The starting design is a nanobody set against the archaeal large ribosomal subunit protein uL24.

Target: MNSRKPSKQRKKIALATEKEILKMMKVRLSEKLREKYRTRSVSVRKGDSVKILRGDFAGIEGKIIETDRHNQKVTVEGVTKEKVSGEQMRVPVHVSNVEMTTMDTGDRWRSDKFKQKTETPEPSTTEEVK

Starting design: QVQLQESGGGLVQPGGSLRLSCAASGLTDLINSMGWFRQAPGKEREFVAMIRWDDDSTDYADSVKGRFTISRDNGKNTVYLQMDSLKPEDTAVYYCAAEVPEYISPYSLEMKLSWGQGTQVTVSS

This is the structural model for those sequences.
């Protein structure tokens, strides 16, 4: 997909973060989610529900089990194939081939980064830092 | 963005009850879930409970299941934590949090937690 469509002055500021965005595990949002959040993609995490858009597994919907940032792939519940031995093996799918259908919250609420003893929570009602 | 205001903390005897409230204001239409963490002195902050906005489904830490109940007010963006059968081990600062979007560029977002200031709960005989 060609994303070179220019935007206004804000394009210059956004270019400083473009390399970081390209490294993120981005998936497109379903039509319903695009309407709610007014944007086209989101960083995907373990536990989010996705639908496979193309390939041998097109149409399967399931939760993300693991992510592979290096290869930009995810494994999804129900996306498996049978090995010669008869054993089921999960088949990684590239993030460009999936669509987010439900943003699961469980992983965010149980993230290890919120368990740190030495950090105090930031105040969120006044001068919040991004 | 979203601002969170907790209330309802205090001192209570073991076996007693308290009800915490958290009111959300600002861009509350974008909330995906809300819930509570707690942090006792000298300990890591830990998850307590959360409720999802789309279907009101809930999740609880094992340590509070059966004693704590999270709920929300449909007419207002307020969540409640009903804490029953309180124990001295429940003594902590309780923080409300809301899962909201952070827009990274005009075309994408990442979900994050926004935090309240916290309210002290003390369970002491």
């Amino acid at each position: 997909m060609n994303s070179r469509k220019p935007s206004k002055q804000r394009k210059k500021i956004a270019l400083a973060t473009e390399k970081e965005i390209l490294k993120m595990m981005k998936v497109r949002l379903s039509e319903k989610l695009r309407e709610k959040y007014r944007t086209r993609s989101v960083s995907v995490r373990k536990g989010d529900s996705v639908k496979i858009l193309r390939g041998d597994f097109a149409g399967i919907e399931g939760k993300i089990i693991e992510t592979d940032r290096h290869n930009q792939k995810v494994t999804v519940e129900g996306v498996t194939k049978e090995k010669v031995s008869g054993e089921q093996m999960r088949v990684p799918v590239h993030v460009s081939n999936v669509e987010m259908t439900t943003m699961d919250t469980g992983d965010r609420w149980r993230s290890d980064k919120f368990k740190q003893k030495t950090e105090t929570p930031e105040p969120s009602t006044t001068e919040e830092v991004k | 963005q979203v601002q969170l205001q907790e209330s309802g903390g205090g001192l209570v005897q073991p076996g007693g009850s308290l009800r915490l409230s958290c009111a959300a204001s600002g861009l509350t239409d974008l909330i995906n879930s809300m819930g509570w963490f707690r942090q006792a002195p000298g300990k890591e902050r830990e998850f307590v409970a959360m409720i999802r906005w789309d279907d009101d489904s809930t999740d609880y830490a094992d340590s509070v299941k059966g004693r704590f109940t999270i709920s929300r007010d449909n007419g207002k963006n307020t969540v409640y934590l009903q804490m029953d059968s309180l124990k001295p081990e429940d003594t902590a600062v309780y923080y409300c949090a809301a899962e909201v979007p952070e827009y990274i560029s005009p075309y994408s977002l990442e979900m994050k937690l926004s935090w309240g200031q916290g309210t002290q709960v003390t369970v002491s005989s």

Numbering runs sequentially along each chain, without an antibody scheme. All structures and binding changes here are a computational model's predictions, not observations.

The binder's CDR3 pairs its backbone with target residues R40, S41 and S43, while binder F37, F47, M50, A97 and L113 gather around W109 in a target helix. Every variant is built on and compared with the reference, the best design so far, initially this one.

## Variant 1: R52K, D59Y, L113K

Binder R52 and D59 form salt bridges with target D104 and R110; L113 rests against target W109 and F114. Is this variant predicted to be the better binder?

Result: No, far worse, and the reference stays. No reliable pose emerges. Losing an acid and placing a charge against aromatic rings could both be costly.

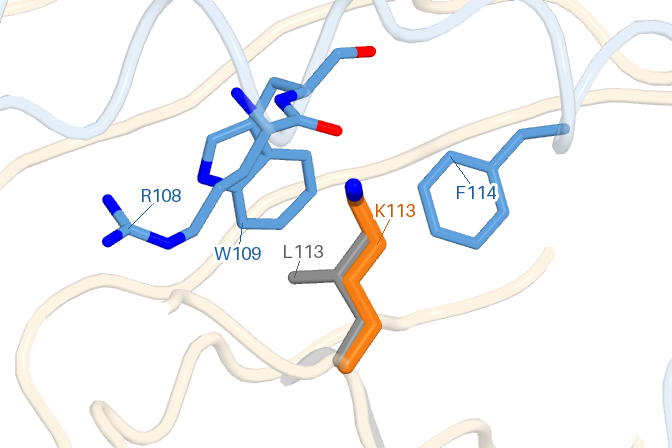
L113K overlaid on the reference pose near target R108, W109 and F114, with the old side chain gray, the new orange and the target blue. These views use one predicted model apiece and draw its polar contacts as dashes; the description keeps to bonds found in a majority of the models.

## Variant 2: G35M, L109H

Binder G35 grazes target W109, and L109 nestles against target Y37, T39 and V42. Suppose both changes are present. Is poorer binding predicted?

Result: Yes, much poorer, with no dependable placement. Methionine may crowd the tryptophan, and polar histidine may suit leucine's greasy site badly.

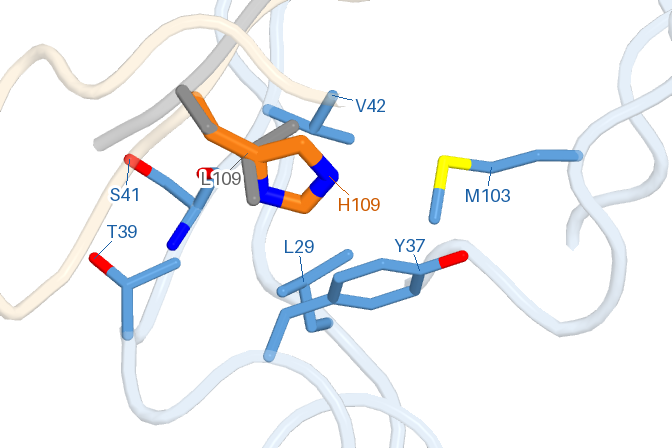
L109H overlaid on the reference pose near target Y37, T39 and V42.

## Variant 3: E102W, Y107D

Binder E102 has no lasting contact. Y107 lies against target R40 and hydrogen-bonds through its backbone to target T39, R40 and S41. With these changes, would the modelled binder hold on more firmly?

Result: Yes, more firmly, and this becomes the reference. D107 keeps the backbone bonds and adds a salt bridge to R40, while W102 only brushes target A14. The charge pairing is a plausible cause, though neither change is tested alone.

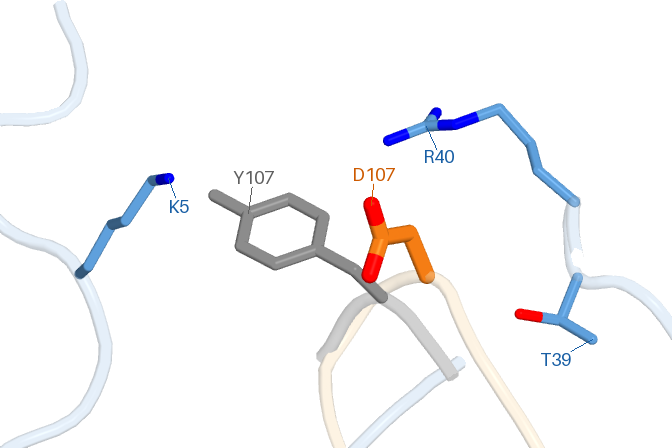
Y107D with target K5, T39 and R40.

## Variant 4: A97V, P101A, S108N

Binder A97 touches target W109, P101 touches target Y37, and S108 sits against target K26 and S41. Does the prediction favor this variant?

Result: No, it is far worse and has no convincing pose. Valine may be too bulky beside W109, or losing proline may loosen CDR3; asparagine's part is unclear.

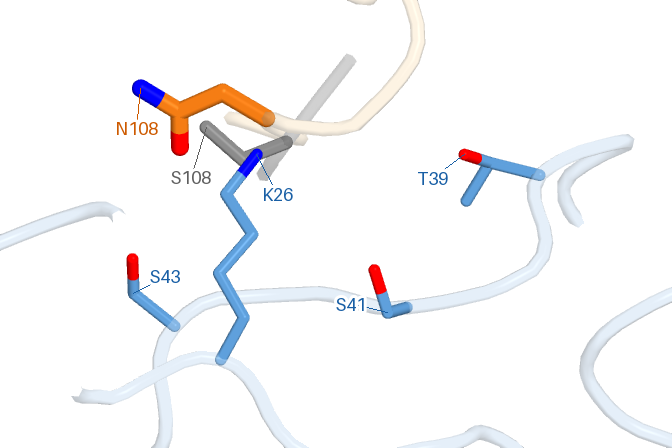
S108N with target K26, T39, S41 and S43.

## Variant 5: Y103M, E110M

Binder Y103 lies against target Y37 and T39 and hydrogen-bonds to the Y37 backbone. In the reference, E110 only skims target S43. Suppose both become methionine. Is binding expected to weaken?

Result: Yes, it is predicted to weaken, so the reference stands. The pose shifts: M103 hardly reaches T39, and binder S33 and E99 stop packing against target T105. M110 rests on S43 and binder M111 gains a backbone bond to target R45, apparently too little compensation.

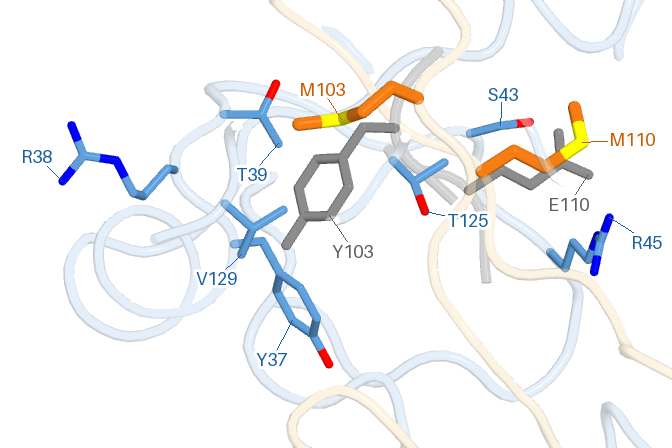
Y103M and E110M with target Y37, T39, S43 and R45.

## Variant 6: D59N, D107M, L109N

Binder D59 and D107 pair with target R110 and R40, and L109 contacts target Y37, T39 and V42. Would this variant be expected to grip more firmly?

Result: No, far less firmly, and the model cannot place it reliably. Removing two salt bridges and making a hydrophobic contact polar could each contribute.

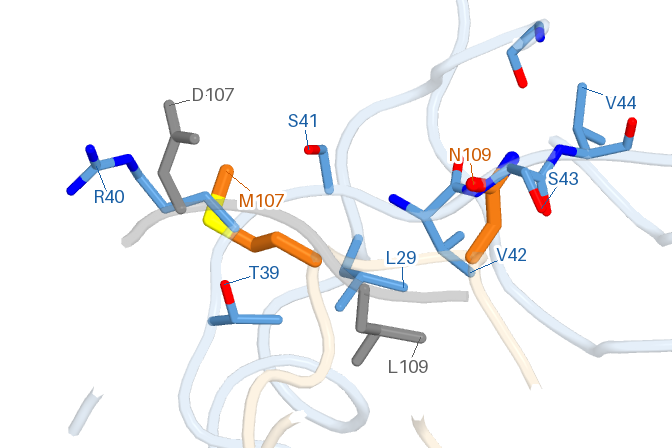
L109N and D107M overlaid on the reference pose near target T39, R40 and V42.

## Variant 7: E99D, S108V, L109V

Binder E99 touches target T105 and forms a salt bridge with target R108. S108 meets target K26 and S41; L109 meets target Y37, T39 and V42. Is this variant predicted to bind better?

Result: Yes, better, and it is the new reference. D99 keeps the salt bridge, V108 contacts target M24 and K26, and V109 retains T39, V42 and its backbone pairing. Binder S33 gains a hydrogen bond to T105. Valine favors extended backbones, which may suit pairing with the target strand, but credit belongs to the trio.

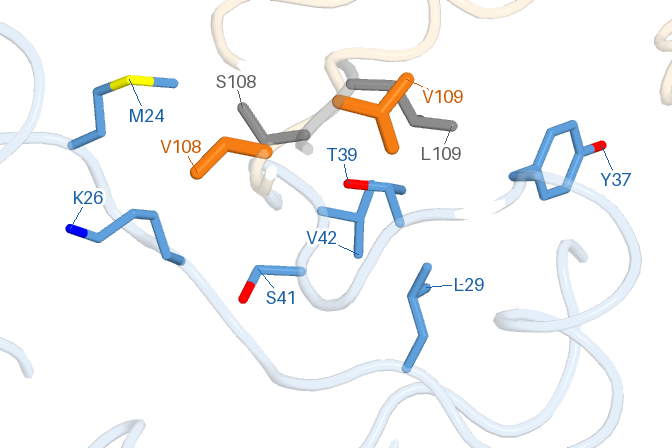
L109V and S108V with target M24, K26, T39 and V42.

## Variant 8: G35L, L113M

Binder G35 lies just within reach of target W109, and L113 contacts both W109 and target F114. Suppose both are replaced. Does the model expect a poorer binder?

Result: Yes, far poorer, without a trustworthy pose. Both new residues are hydrophobic, so shape is the likelier problem around W109.

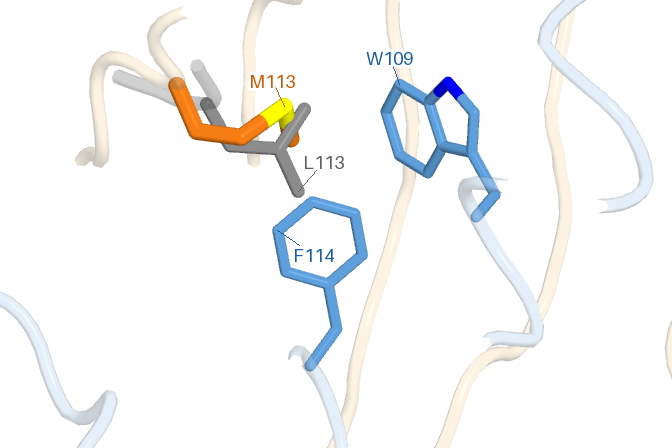
L113M overlaid on the reference pose near target W109 and F114.

## Variant 9: G35Y, Y103L

Binder G35 borders target W109, while Y103 touches target T39 and bonds to the backbone of target Y37. Would these changes tighten the predicted hold?

Result: No, they loosen it greatly, leaving no credible pose. A ring may not fit where glycine sits, and leucine cannot supply tyrosine's hydrogen bond.

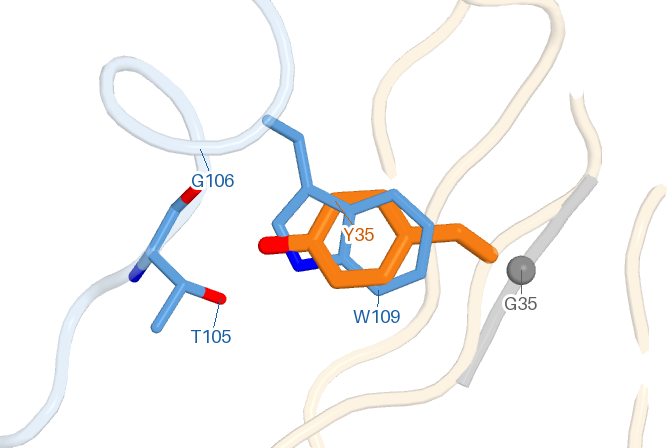
G35Y overlaid on the reference pose near target T105, G106 and W109.

## Variant 10: D59N, A97Y

Binder D59 pairs with target R110, and A97 sits against target W109. Is this variant the better binder in the model?

Result: No, it is far worse, and its placement is uncertain. Asparagine lacks the charge that complements arginine, and tyrosine probably overfills alanine's space.

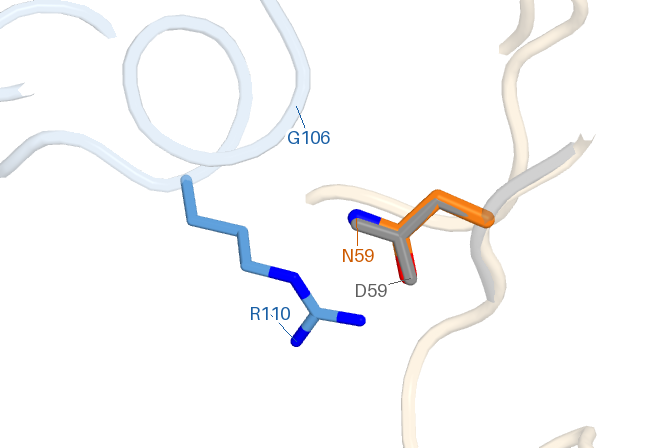
D59N overlaid on the reference pose near target G106 and R110.

## Variant 11: R52Y, D56G

Binder R52 forms a salt bridge with target D104; D56 makes no consistent contact. Suppose both changes are made. Is the binder predicted to become poorer?

Result: No, it becomes better and takes over as the reference. Y52 lies against D104 and hydrogen-bonds to it and to the backbone of target T105 and G106. Binder N32 and D99 now bond to T105 in place of S33, and binder E44 meets target K115. This richer network may outweigh the lost salt bridge, though G56, still without steady contact, could help the loop bend.

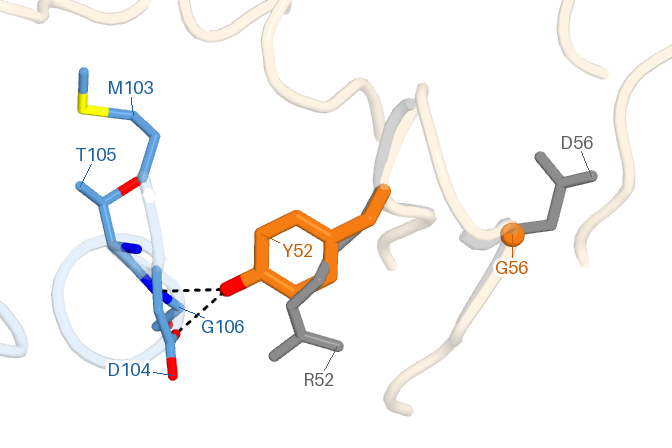
R52Y and D56G with target M103, D104, T105 and G106.

## Variant 12: W102E, L113I

Binder W102 now has no stable contact, whereas L113 leans on target W109 and F114. Would the computed hold be firmer with these changes?

Result: No, much less firm, and the reference is kept. The pose shifts, and neither new residue holds a contact. Binder D99, I104 and E110 lose target T105, M24 and S43, respectively. Isoleucine's branching may fit the aromatic patch poorly, although W102E could matter too.

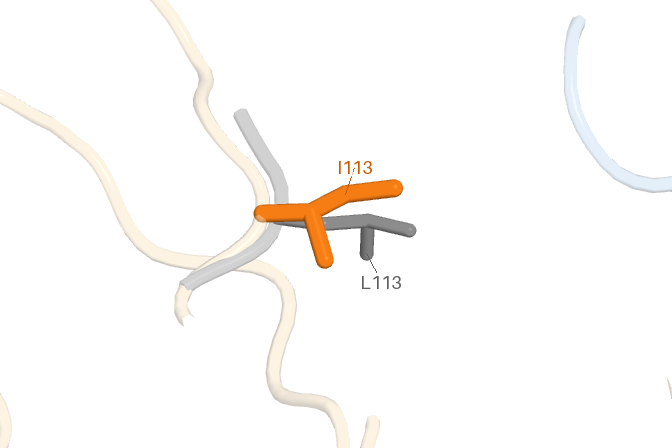
L113I, with the reference binder overlaid on the new pose and no target residue near enough to draw.

## Variant 13: Y103L, E110H, L113F

Binder Y103 engages target Y37 and T39, E110 touches target S43 and pairs with target R45, and L113 meets target W109 and F114. Is better binding predicted here?

Result: No, far worse binding, with no settled pose. The changes remove a hydroxyl and an acid and enlarge a packing residue; their effects cannot be separated.

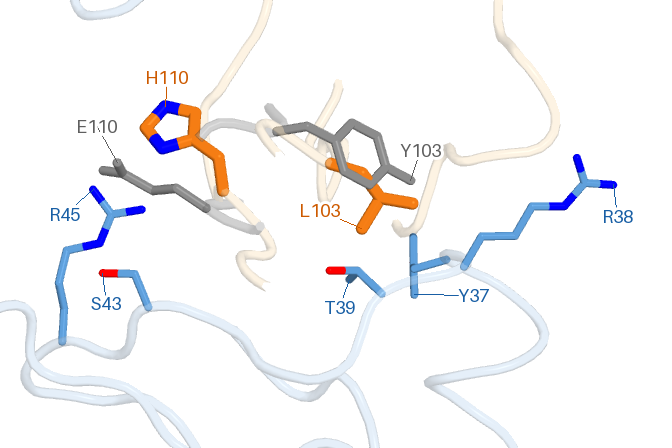
Y103L and E110H overlaid on the reference pose near target Y37, T39, S43 and R45.

## Variant 14: G35L, D54L, Y103S

Binder G35 adjoins target W109, D54 forms a salt bridge with target K36, and Y103 rests on target Y37 and T39. Suppose all three change. Does predicted binding suffer?

Result: Yes, severely, and no reliable pose is found. Crowding at 35, lost charge at 54 and a missing ring at 103 are all plausible causes.

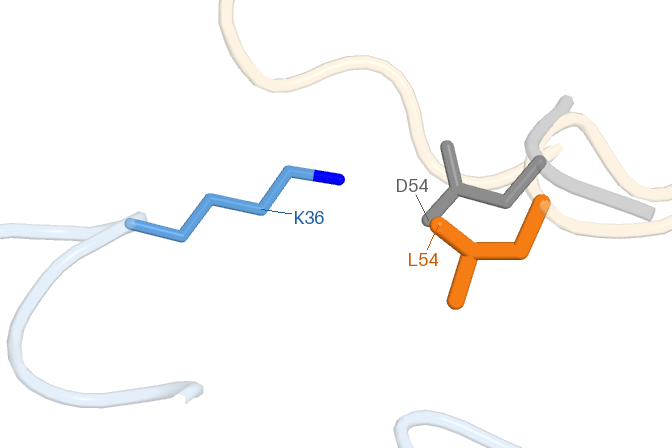
D54L overlaid on the reference pose near target K36.

## Variant 15: L30W, Y103F

Binder L30 and Y103 both contact target Y37, with Y103 also bonding to its backbone. Would this variant be expected to hold on more firmly?

Result: No, far less firmly, and the pose is unresolved. Phenylalanine keeps the ring but lacks the hydroxyl, suggesting that the bond matters, though tryptophan's bulk could equally be responsible.

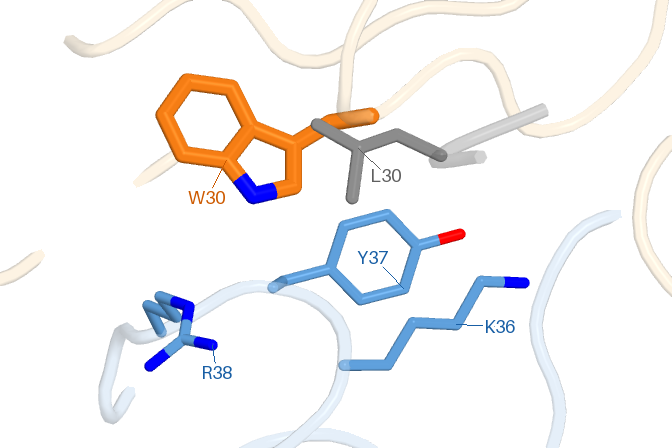
L30W with target K36, Y37 and R38.

## Variant 16: M34Q, P106K

Binder M34 lightly touches target W109, and the backbone of P106 bonds to target T39. Is this variant predicted to be the better binder?

Result: No, far worse, so it is not carried forward. The binder adopts a different pose, where neither new residue makes a steady contact. Proline may shape CDR3, and methionine may support the nanobody's core.

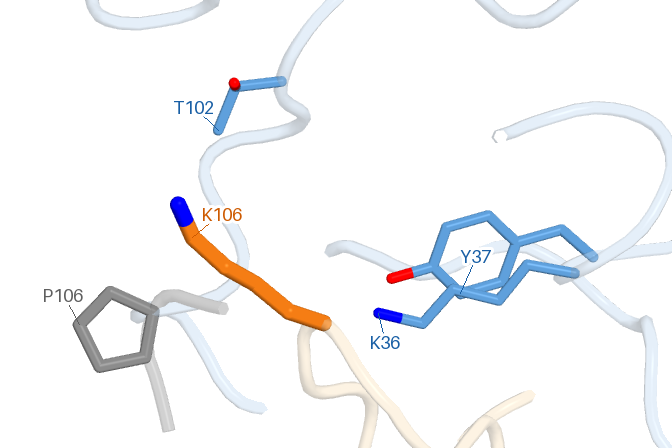
P106K with target K36, Y37 and T102, the reference binder overlaid on the new pose.

## What the target wants

The best design is variant 11, carrying R52Y, D56G, E99D, E102W, Y107D, S108V and L109V. It is predicted to bind far better than the start, with moderate confidence in its interface.

Final design: QVQLQESGGGLVQPGGSLRLSCAASGLTDLINSMGWFRQAPGKEREFVAMIYWDDGSTDYADSVKGRFTISRDNGKNTVYLQMDSLKPEDTAVYYCAADVPWYISPDVVEMKLSWGQGTQVTVSS

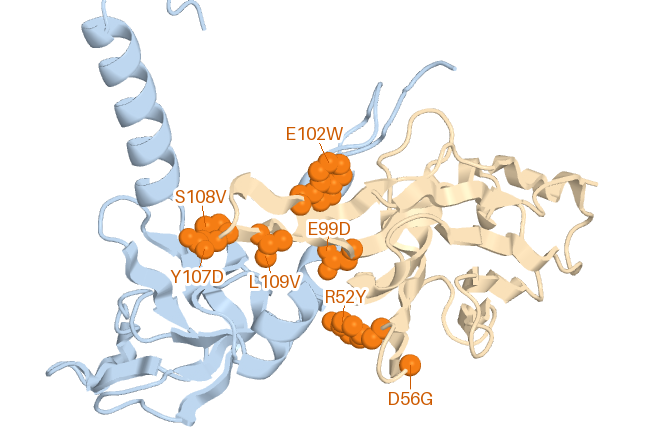
The final complex, target pale blue and binder pale orange, with side chains that differ from the start as orange spheres.

Because changes always come in groups, each preference is an inference. Along the target strand, the predictions favor backbone pairing by binder residues 107 to 109, with compact valines at 108 and 109 and proline retained at 106. Aspartate suits 107, although its salt bridge to target R40 is absent from the final model.

Around target W109 and F114, they favor keeping binder G35 and A97 small and L113 as leucine, alongside F37, F47 and M50. Binder tyrosines at 52 and 103 combine packing with hydrogen bonds near target D104 and Y37. Acids at binder 54, 59, 99 and 110 complement target K36, R110, R108 and R45, respectively.

The predictions disfavor variants that add bulk at binder 35 or 97, make 109 polar, remove the charge at 59, or replace Y103 or L113, even with similar side chains.